# Nanobody design against a bacterial nuclear transport factor 2 family protein

The target was a bacterial protein of the nuclear transport factor 2 family, possibly a single domain of it.

Target sequence: MRPTVETLIKQAYTAFNNRDIDAVLMLMTPDVHWPNGWEGGYVEGHDDVRAYWTRQWKELDPYVQPISIHQREDEKIVVNVRQQVKDKHGKPLFNGMVKHIYTIESGLIKSMEIEY

Starting nanobody (VHH): EVQLQASGGGLVQAGGSLRLSCAASGRTLGISAIAWFRQAPGKEREFVTAIFLKRGSTSYTDSVKGRFTISRDNAKNTVYLEMNSLKPEDTAVYYCATRGPFLGPNLNNPSRYDYWGQGTQVTVSS

Predicted starting complex, target first:
């Protein structure tokens, strides 16, 4: 895995945890395909991702910590993630591990899939 | 810290209908979806249907499409399964289960469900 890809992925998690939507979207292709694991289905493109995360953060307070990052033989990037979710009052709702599987295109995030 | 109560099972003749309920209580805010799984004697537990609570999008296994309808009442933290045109092969214990947030759009994997109800028996006689 190229060091620039690892840096890209880490920057995306840092920006998300800081609620810096603009910083995360700059790391994504304009036609990014992103899972909507809260409401169902997928969102497409920067405007839809922004809208989804804005709705999500009104109700939930997620923190996503990359634990390990490695490249699969098909060149996809696998991130093992500790996902901690609280309500807006700080009460825990979920704490567990998930896998984020990234497809990179032209140095940007093209898509992500969530596996368990 | 989530409890699930499944109810509405029973004995029905082929072609008949039943309505199952699954009521969630406890810390329900983090539930993204509620699903029904079923287990027939001698078989593995299988996915039947699920619904995302926020927007109501649904998924169905092929063998129940057009016959079963899942719906939700978020004010009561309850989902319903309307089962119509029941067949003897629908005979099973039906379990409801809940899933936490941000676990992807695919609802079919039982390992993604953290809390499970006791189950309710559905028996369809020929």
């Amino acid at each position: 895995m190229r060091p620039t890809v690892e840096t890209l992925i880490k920057q995306a998690y840092t920006a998300f945890n800081n609620r810096d939507i603009d910083a995360v979207l700059m790391l994504m292709t304009p036609d990014v395909h992103w899972p909507n694991g809260w409401e169902g289905g997928y969102v497409e493109g920067h405007d839809d991702v922004r809208a989804y995360w804005t709705r999500q953060w009104k109700e939930l307070d997620p923190y996503v910590q990359p634990i390990s990052i490695h490249q699969r033989e098909d060149e996809k990037i696998v991130v093992n993630v500790r996902q901690q979710v609280k309500d807006k009052h700080g009460k825990p709702l979920f704490n567990g591990m998930v896998k984020h599987i990234y497809t990179i295109e032209s140095g940007l995030i093209k898509s992500m899939e969530i596996e368990y | 810290e989530v409890q699930l109560q499944a109810s509405g099972g029973g004995l029905v003749q082929a072609g008949g209908s039943l309505r199952l309920s699954c009521a969630a209580s406890g810390r329900t805010l983090g539930i993204s979806a509620i699903a029904w799984f079923r287990q027939a004697p001698g078989k593995e537990r299988e996915f039947v249907t699920a619904i995302f609570l926020k927007r109501g999008s649904t998924s169905y296994t092929d063998s129940v499409k057009g016959r079963f309808t899942i719906s939700r009442d978020n004010a009561k933290n309850t989902v319903y399964l309307e089962m119509n045109s029941l067949k003897p092969e629908d005979t099973a214990v039906y379990y409801c289960a809940t899933r936490g947030p941000f676990l992807g759009p695919n609802l079919n994997n039982p390992s993604r469900y953290d809390y499970w109800g006791q189950g309710t028996q559905v028996t369809v006689s020929s």

The target's site included the stretch from Pro35 to Tyr42, a helix bearing Gln56 and Glu59, strand residues such as Gln83 and Phe94, and the chain end at Tyr116. Numbering runs sequentially along each chain, without an antibody scheme.

The structures and binding effects here are a prediction model's presumably reasonable guesses, and none was measured. Each round applied one or more swaps to the template, the best design up to that point.

## 1. P105R

The binder's Pro105, in CDR3, rested against the target's Pro35, Gly41 and Tyr42. With arginine there, the design was predicted to bind far more weakly. Arg105 packed against Tyr42 and hydrogen-bonded to it but left Pro35 and Gly41, suggesting that a long, charged side chain fitted this patch poorly.

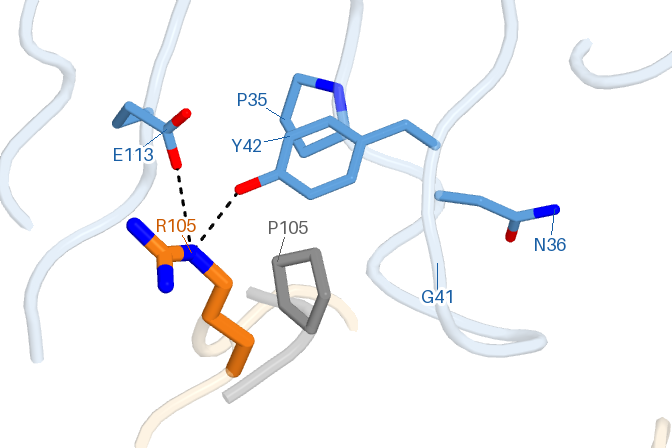
P105R beside the target's Pro35, Gly41 and Tyr42, with the old side chain gray, the new one orange and target residues blue. Throughout, dashed lines are the polar contacts of just the one model drawn; the text counts only contacts that most of the models share.

## 2. L29R

In CDR1, the binder's Leu29 lay against the target's Asp87 and Leu93. The swap to arginine left predicted affinity about level, and the template stayed. Arg29 touched only Leu93 and formed no salt bridge with Asp87, so its charge apparently added little.

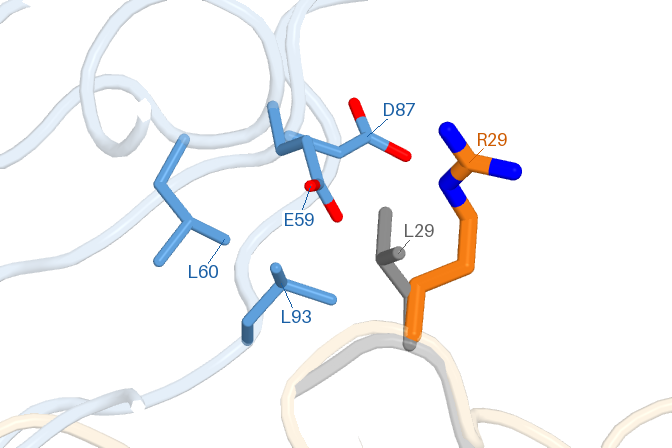
L29R with the target's Asp87 and Leu93.

## 3. I31V+S32V+G104A

The binder's Ile31 grazed the target's Trp38, and Ser32 packed against it; in CDR3, Gly104 brushed the target's Gly37 and Ile114. The modelled interface deteriorated sharply. Val31 had no steady contact, Val32 stayed on Trp38 and Ala104 met Ile114. The binder's Pro101 lost its Trp38 contact and its backbone hydrogen bond to the target's Gln83. Replacing a flexible glycine may have strained CDR3, but no swap was tested alone.

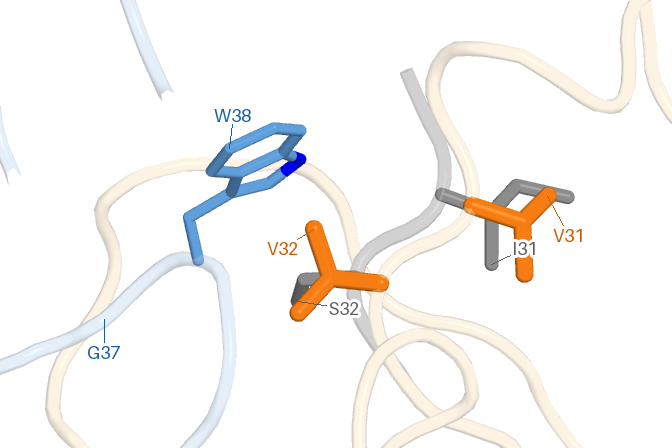
S32V and I31V near the target's Gly37 and Trp38.

## 4. S32T+L103F+R112M

Ser32 of the binder sat on the target's Trp38. In CDR3, Leu103 touched the target's Phe94 and Tyr116, while Arg112 touched Glu115 and Tyr116 and hydrogen-bonded to the Ile114 backbone. This design ranked lower. Thr32 kept its contact and Phe103 also reached the target's Val98, but Met112 retained only Tyr116. Lost polar contacts or crowding by the new ring could have been responsible.

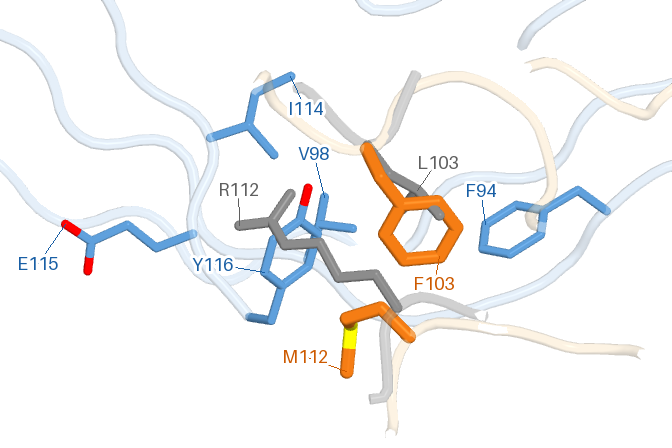
L103F and R112M among the target's Phe94, Val98, Glu115 and Tyr116.

## 5. F102L

The binder's Phe102, in CDR3, was surrounded by the target's Trp38, Gln56, Leu60, Pro62, Gln83 and Val85. Predicted affinity rose with leucine, and this design became the template. Leu102 kept Trp38, Gln56, Leu60 and Pro62, and its backbone hydrogen-bonded to Gln83. The smaller, still hydrophobic side chain probably let the loop settle more comfortably into the pocket.

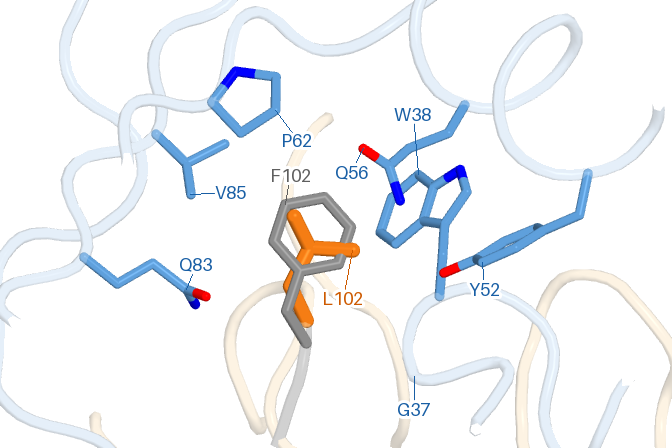
F102L with the target's Trp38, Gln56, Pro62 and Gln83.

## 6. L102E+R112S+D114T

All three swaps fell in CDR3. Leu102 occupied the pocket, Arg112 now bonded to the target's Met97 backbone and touched Tyr116, and Asp114 skimmed the target's Phe94. The variant was predicted to bind more weakly. Glu102 hydrogen-bonded to the target's Tyr52 and Gln56 but gave up Trp38, Leu60 and Pro62. Ser112 lost the Met97 bond, and Thr114 remained peripheral. Burying a charge in a largely hydrophobic pocket was a plausible cost, though it was not isolated.

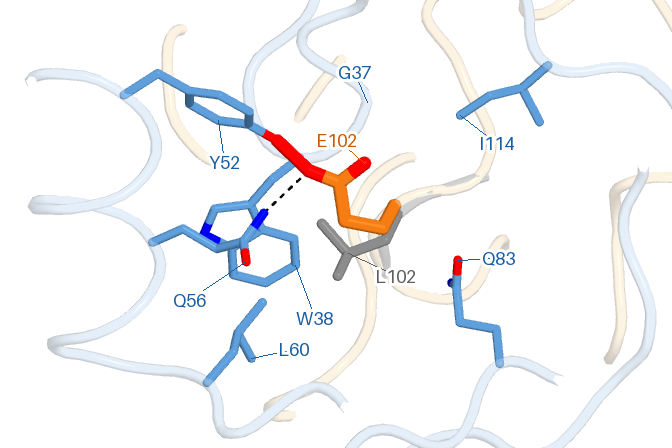
L102E with the target's Trp38, Tyr52, Gln56 and Leu60.

## 7. L29E+S57T+L103A

The binder's Leu29 touched the target's Asp87, Ser57 in CDR2 brushed Glu39 and Gly40, and Leu103 lay on Phe94. Predicted affinity fell. Glu29 formed a salt bridge with the target's Lys91 and Thr57 stayed marginal, but Ala103 no longer reached Phe94, and the binder's Leu102 lost its bond to Gln83. The salt bridge may not have repaid these losses.

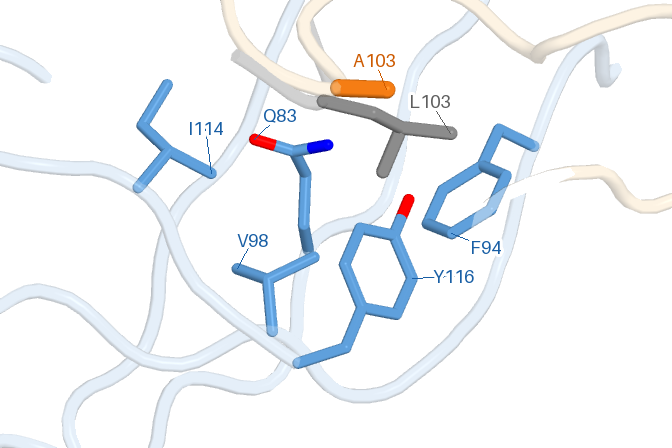
L103A near the target's Phe94 and Ile114.

## 8. P105V

The binder's Pro105 still sat on the target's Pro35, Gly41 and Tyr42. With valine the modelled interface improved, and the swap entered the template. Val105 touched the same residues, so the contacts did not explain the gain. Valine may have kept a compact, nonpolar fit while relieving proline's backbone constraint.

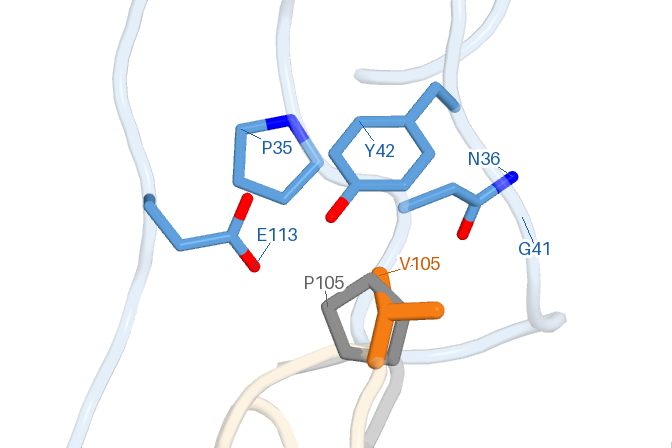
P105V against the target's Pro35, Gly41 and Tyr42.

## 9. F52W

In CDR2, the binder's Phe52 covered the target's Trp38, Glu39 and Gly40. The tryptophan variant ranked about the same and was not kept. Trp52 also reached the target's Gly37, whose backbone gained a hydrogen bond with the binder's Leu102 but lost one with Arg99. These changes perhaps cancelled out.

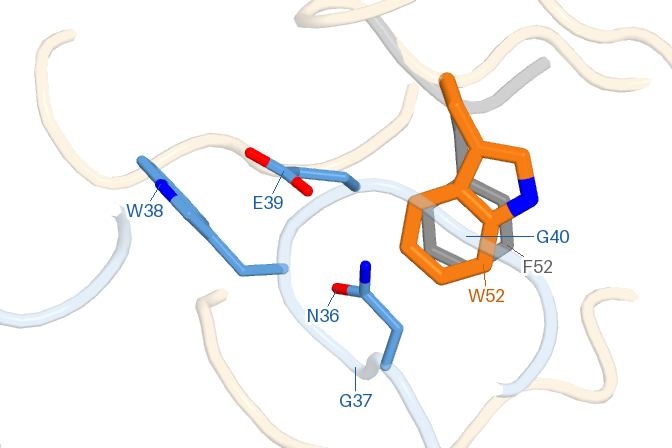
F52W over the target's Gly37, Trp38, Glu39 and Gly40.

## 10. R112Y

The binder's Arg112 bonded to the target's Met97 backbone and leaned on Tyr116. Tyrosine made no clear difference to predicted affinity, so the template was unchanged. Tyr112 kept only the Tyr116 contact, while the binder's Pro101 bonded to the target's Gln83. The positive charge therefore seemed dispensable.

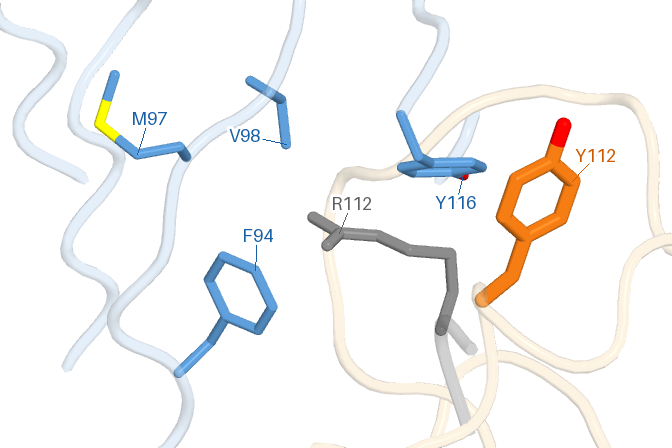
R112Y near the target's Met97 and Tyr116.

## 11. L103I

Leu103 of the binder rested on the target's Phe94. Its isoleucine variant ranked lower. Ile103 added the target's Val98 and the binder's Pro101 bonded to Gln83, but Arg99 lost its bond to the target's Gly37. Branching nearer the backbone may have shifted the loop, though the contacts gave no clear explanation.

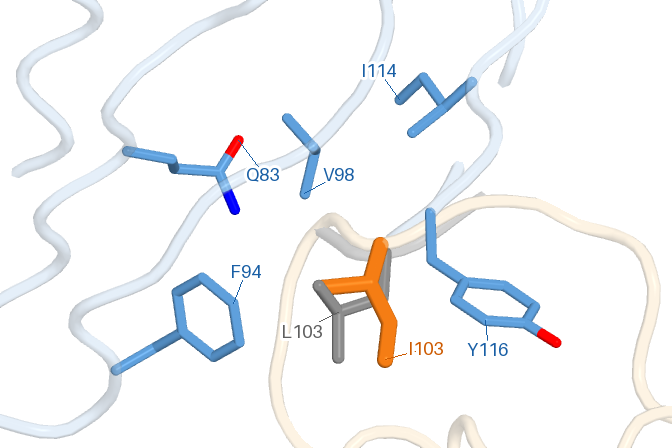
L103I beside the target's Phe94 and Val98.

## 12. S57D+L102P+R112F

The binder's Ser57 grazed the target's Glu39 and Gly40, Leu102 filled the pocket beside Trp38, and Arg112 contacted Met97 and Tyr116. The modelled interface deteriorated. Asp57 hardly engaged the target, Pro102 lost Pro62, and Phe112 kept Tyr116 without the Met97 bond. An underfilled pocket or a negative charge near Glu39 might have contributed.

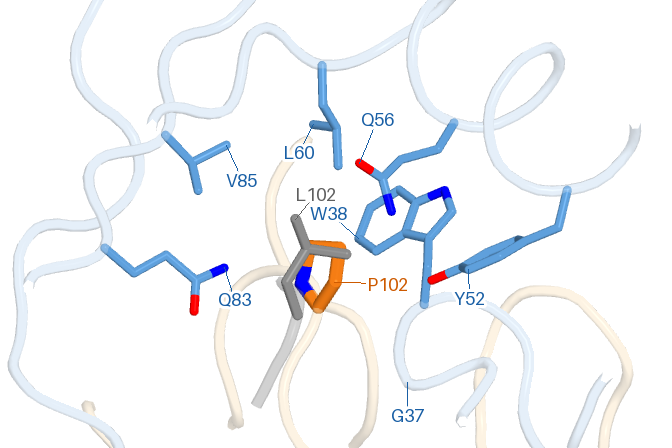
L102P with the target's Trp38, Gln56, Leu60 and Gln83.

## 13. R99E

The binder's Arg99, early in CDR3, hydrogen-bonded to the backbone of the target's Gly37. With glutamate the design ranked far lower. The model could not place this variant with confidence, so its contacts were unknown. Because round 9 had lost the same bond without penalty, the charge reversal or a disturbed loop seemed a likelier cause.

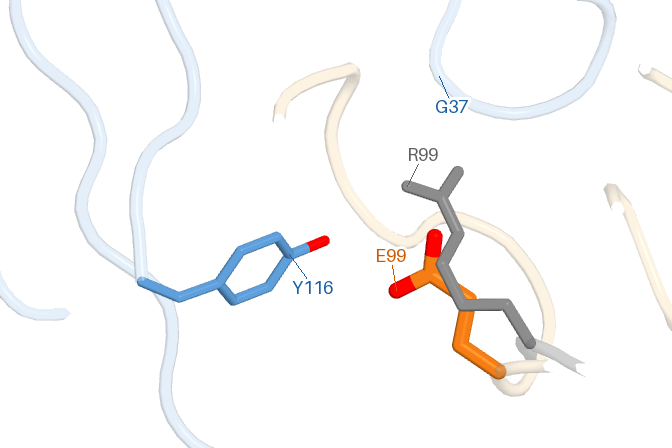
R99E with the target's Gly37 and Tyr116.

## 14. F52W+L103I+R112Y

The binder's Phe52 lay across the target's Trp38 to Gly40, Leu103 touched Phe94, and Arg112 contacted Met97 and Tyr116. Together the swaps were predicted to bind more tightly, and all entered the template.

Trp52 extended to the target's Gly37, which again exchanged its bond with the binder's Arg99 for one with Leu102. Ile103 touched Phe94 and Tyr116, and Tyr112 packed against Glu115 and Tyr116 while bonding to the latter's backbone. The binder's Asp114 also bonded to Tyr116, and Pro101 to Gln83. Singly these swaps had been neutral or harmful, so the gain probably came from their combination, perhaps through a closer fit around the target's Tyr116.

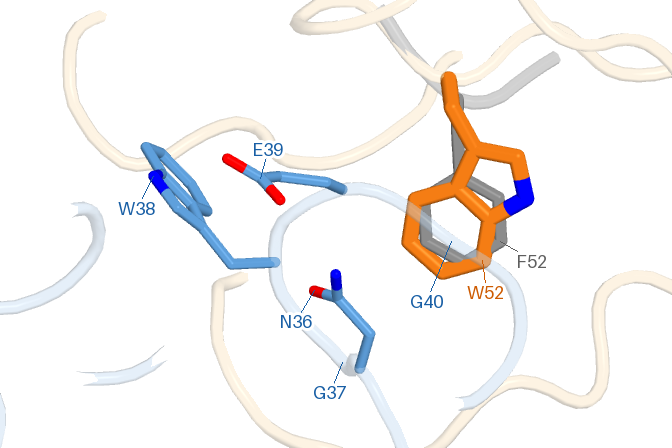
F52W beside the target's Gly37, Trp38, Glu39 and Gly40.

## 15. L102G+V105T+Y112G

The binder's Leu102 filled the pocket, Val105 covered the target's Pro35, Gly41 and Tyr42, and Tyr112 held Glu115 and Tyr116. Predicted affinity fell steeply. Gly102 kept only the backbone bond to the target's Gly37, while Gly112 scarcely met Tyr116, from which the binder's Asp114 also detached. Thr105 kept its packing and added a hydrogen bond to Tyr42, so the two removed side chains were the likelier cause.

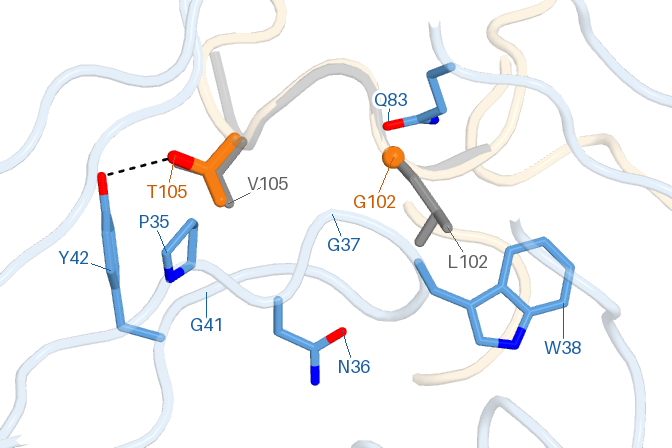
L102G and V105T with the target's Pro35, Gly37, Trp38 and Tyr42.

## The final design

The best design came from round 14 and carried F52W+F102L+L103I+P105V+R112Y. It ranked far higher than the start, with a confidently predicted interface.

Final sequence: EVQLQASGGGLVQAGGSLRLSCAASGRTLGISAIAWFRQAPGKEREFVTAIWLKRGSTSYTDSVKGRFTISRDNAKNTVYLEMNSLKPEDTAVYYCATRGPLIGVNLNNPSYYDYWGQGTQVTVSS

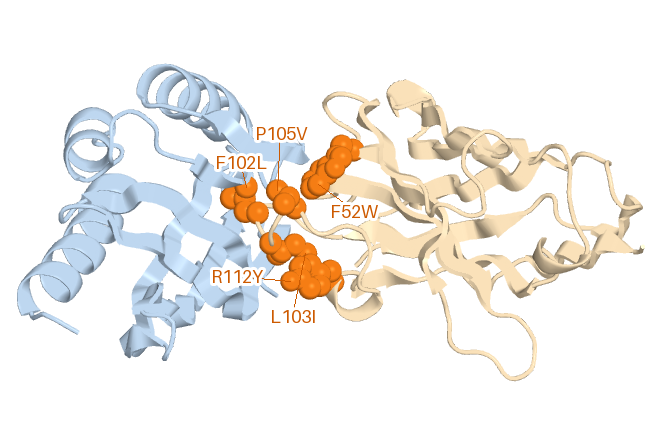
The final complex, with the target pale blue, the binder pale orange and side chains that differ from the start as orange spheres.

## What the target wants from a binder

The predictions favored a nonpolar CDR3 core. At binder position 102 they preferred leucine, filling the pocket formed by the target's Trp38, Gln56, Leu60 and Pro62, with backbone bonds to Gly37 and Gln83 and the binder's Pro101 alongside. At 105 they preferred a compact valine against the target's Tyr42. Ile103 on the target's Phe94, Tyr112 on Tyr116 and Trp52 over Gly37 to Gly40 helped only as a set. The binder's Lys54 and Arg55 formed salt bridges with the target's Glu59 and Glu39 respectively, but were never varied.

The predictions disfavored arginine at binder position 105 and glutamate at 99. With less certainty, since those swaps came in groups, they also argued against a charged or undersized residue at 102, alanine at 103 or 104, and glycine at 112. New hydrogen bonds or salt bridges did not rescue designs that gave up hydrophobic packing.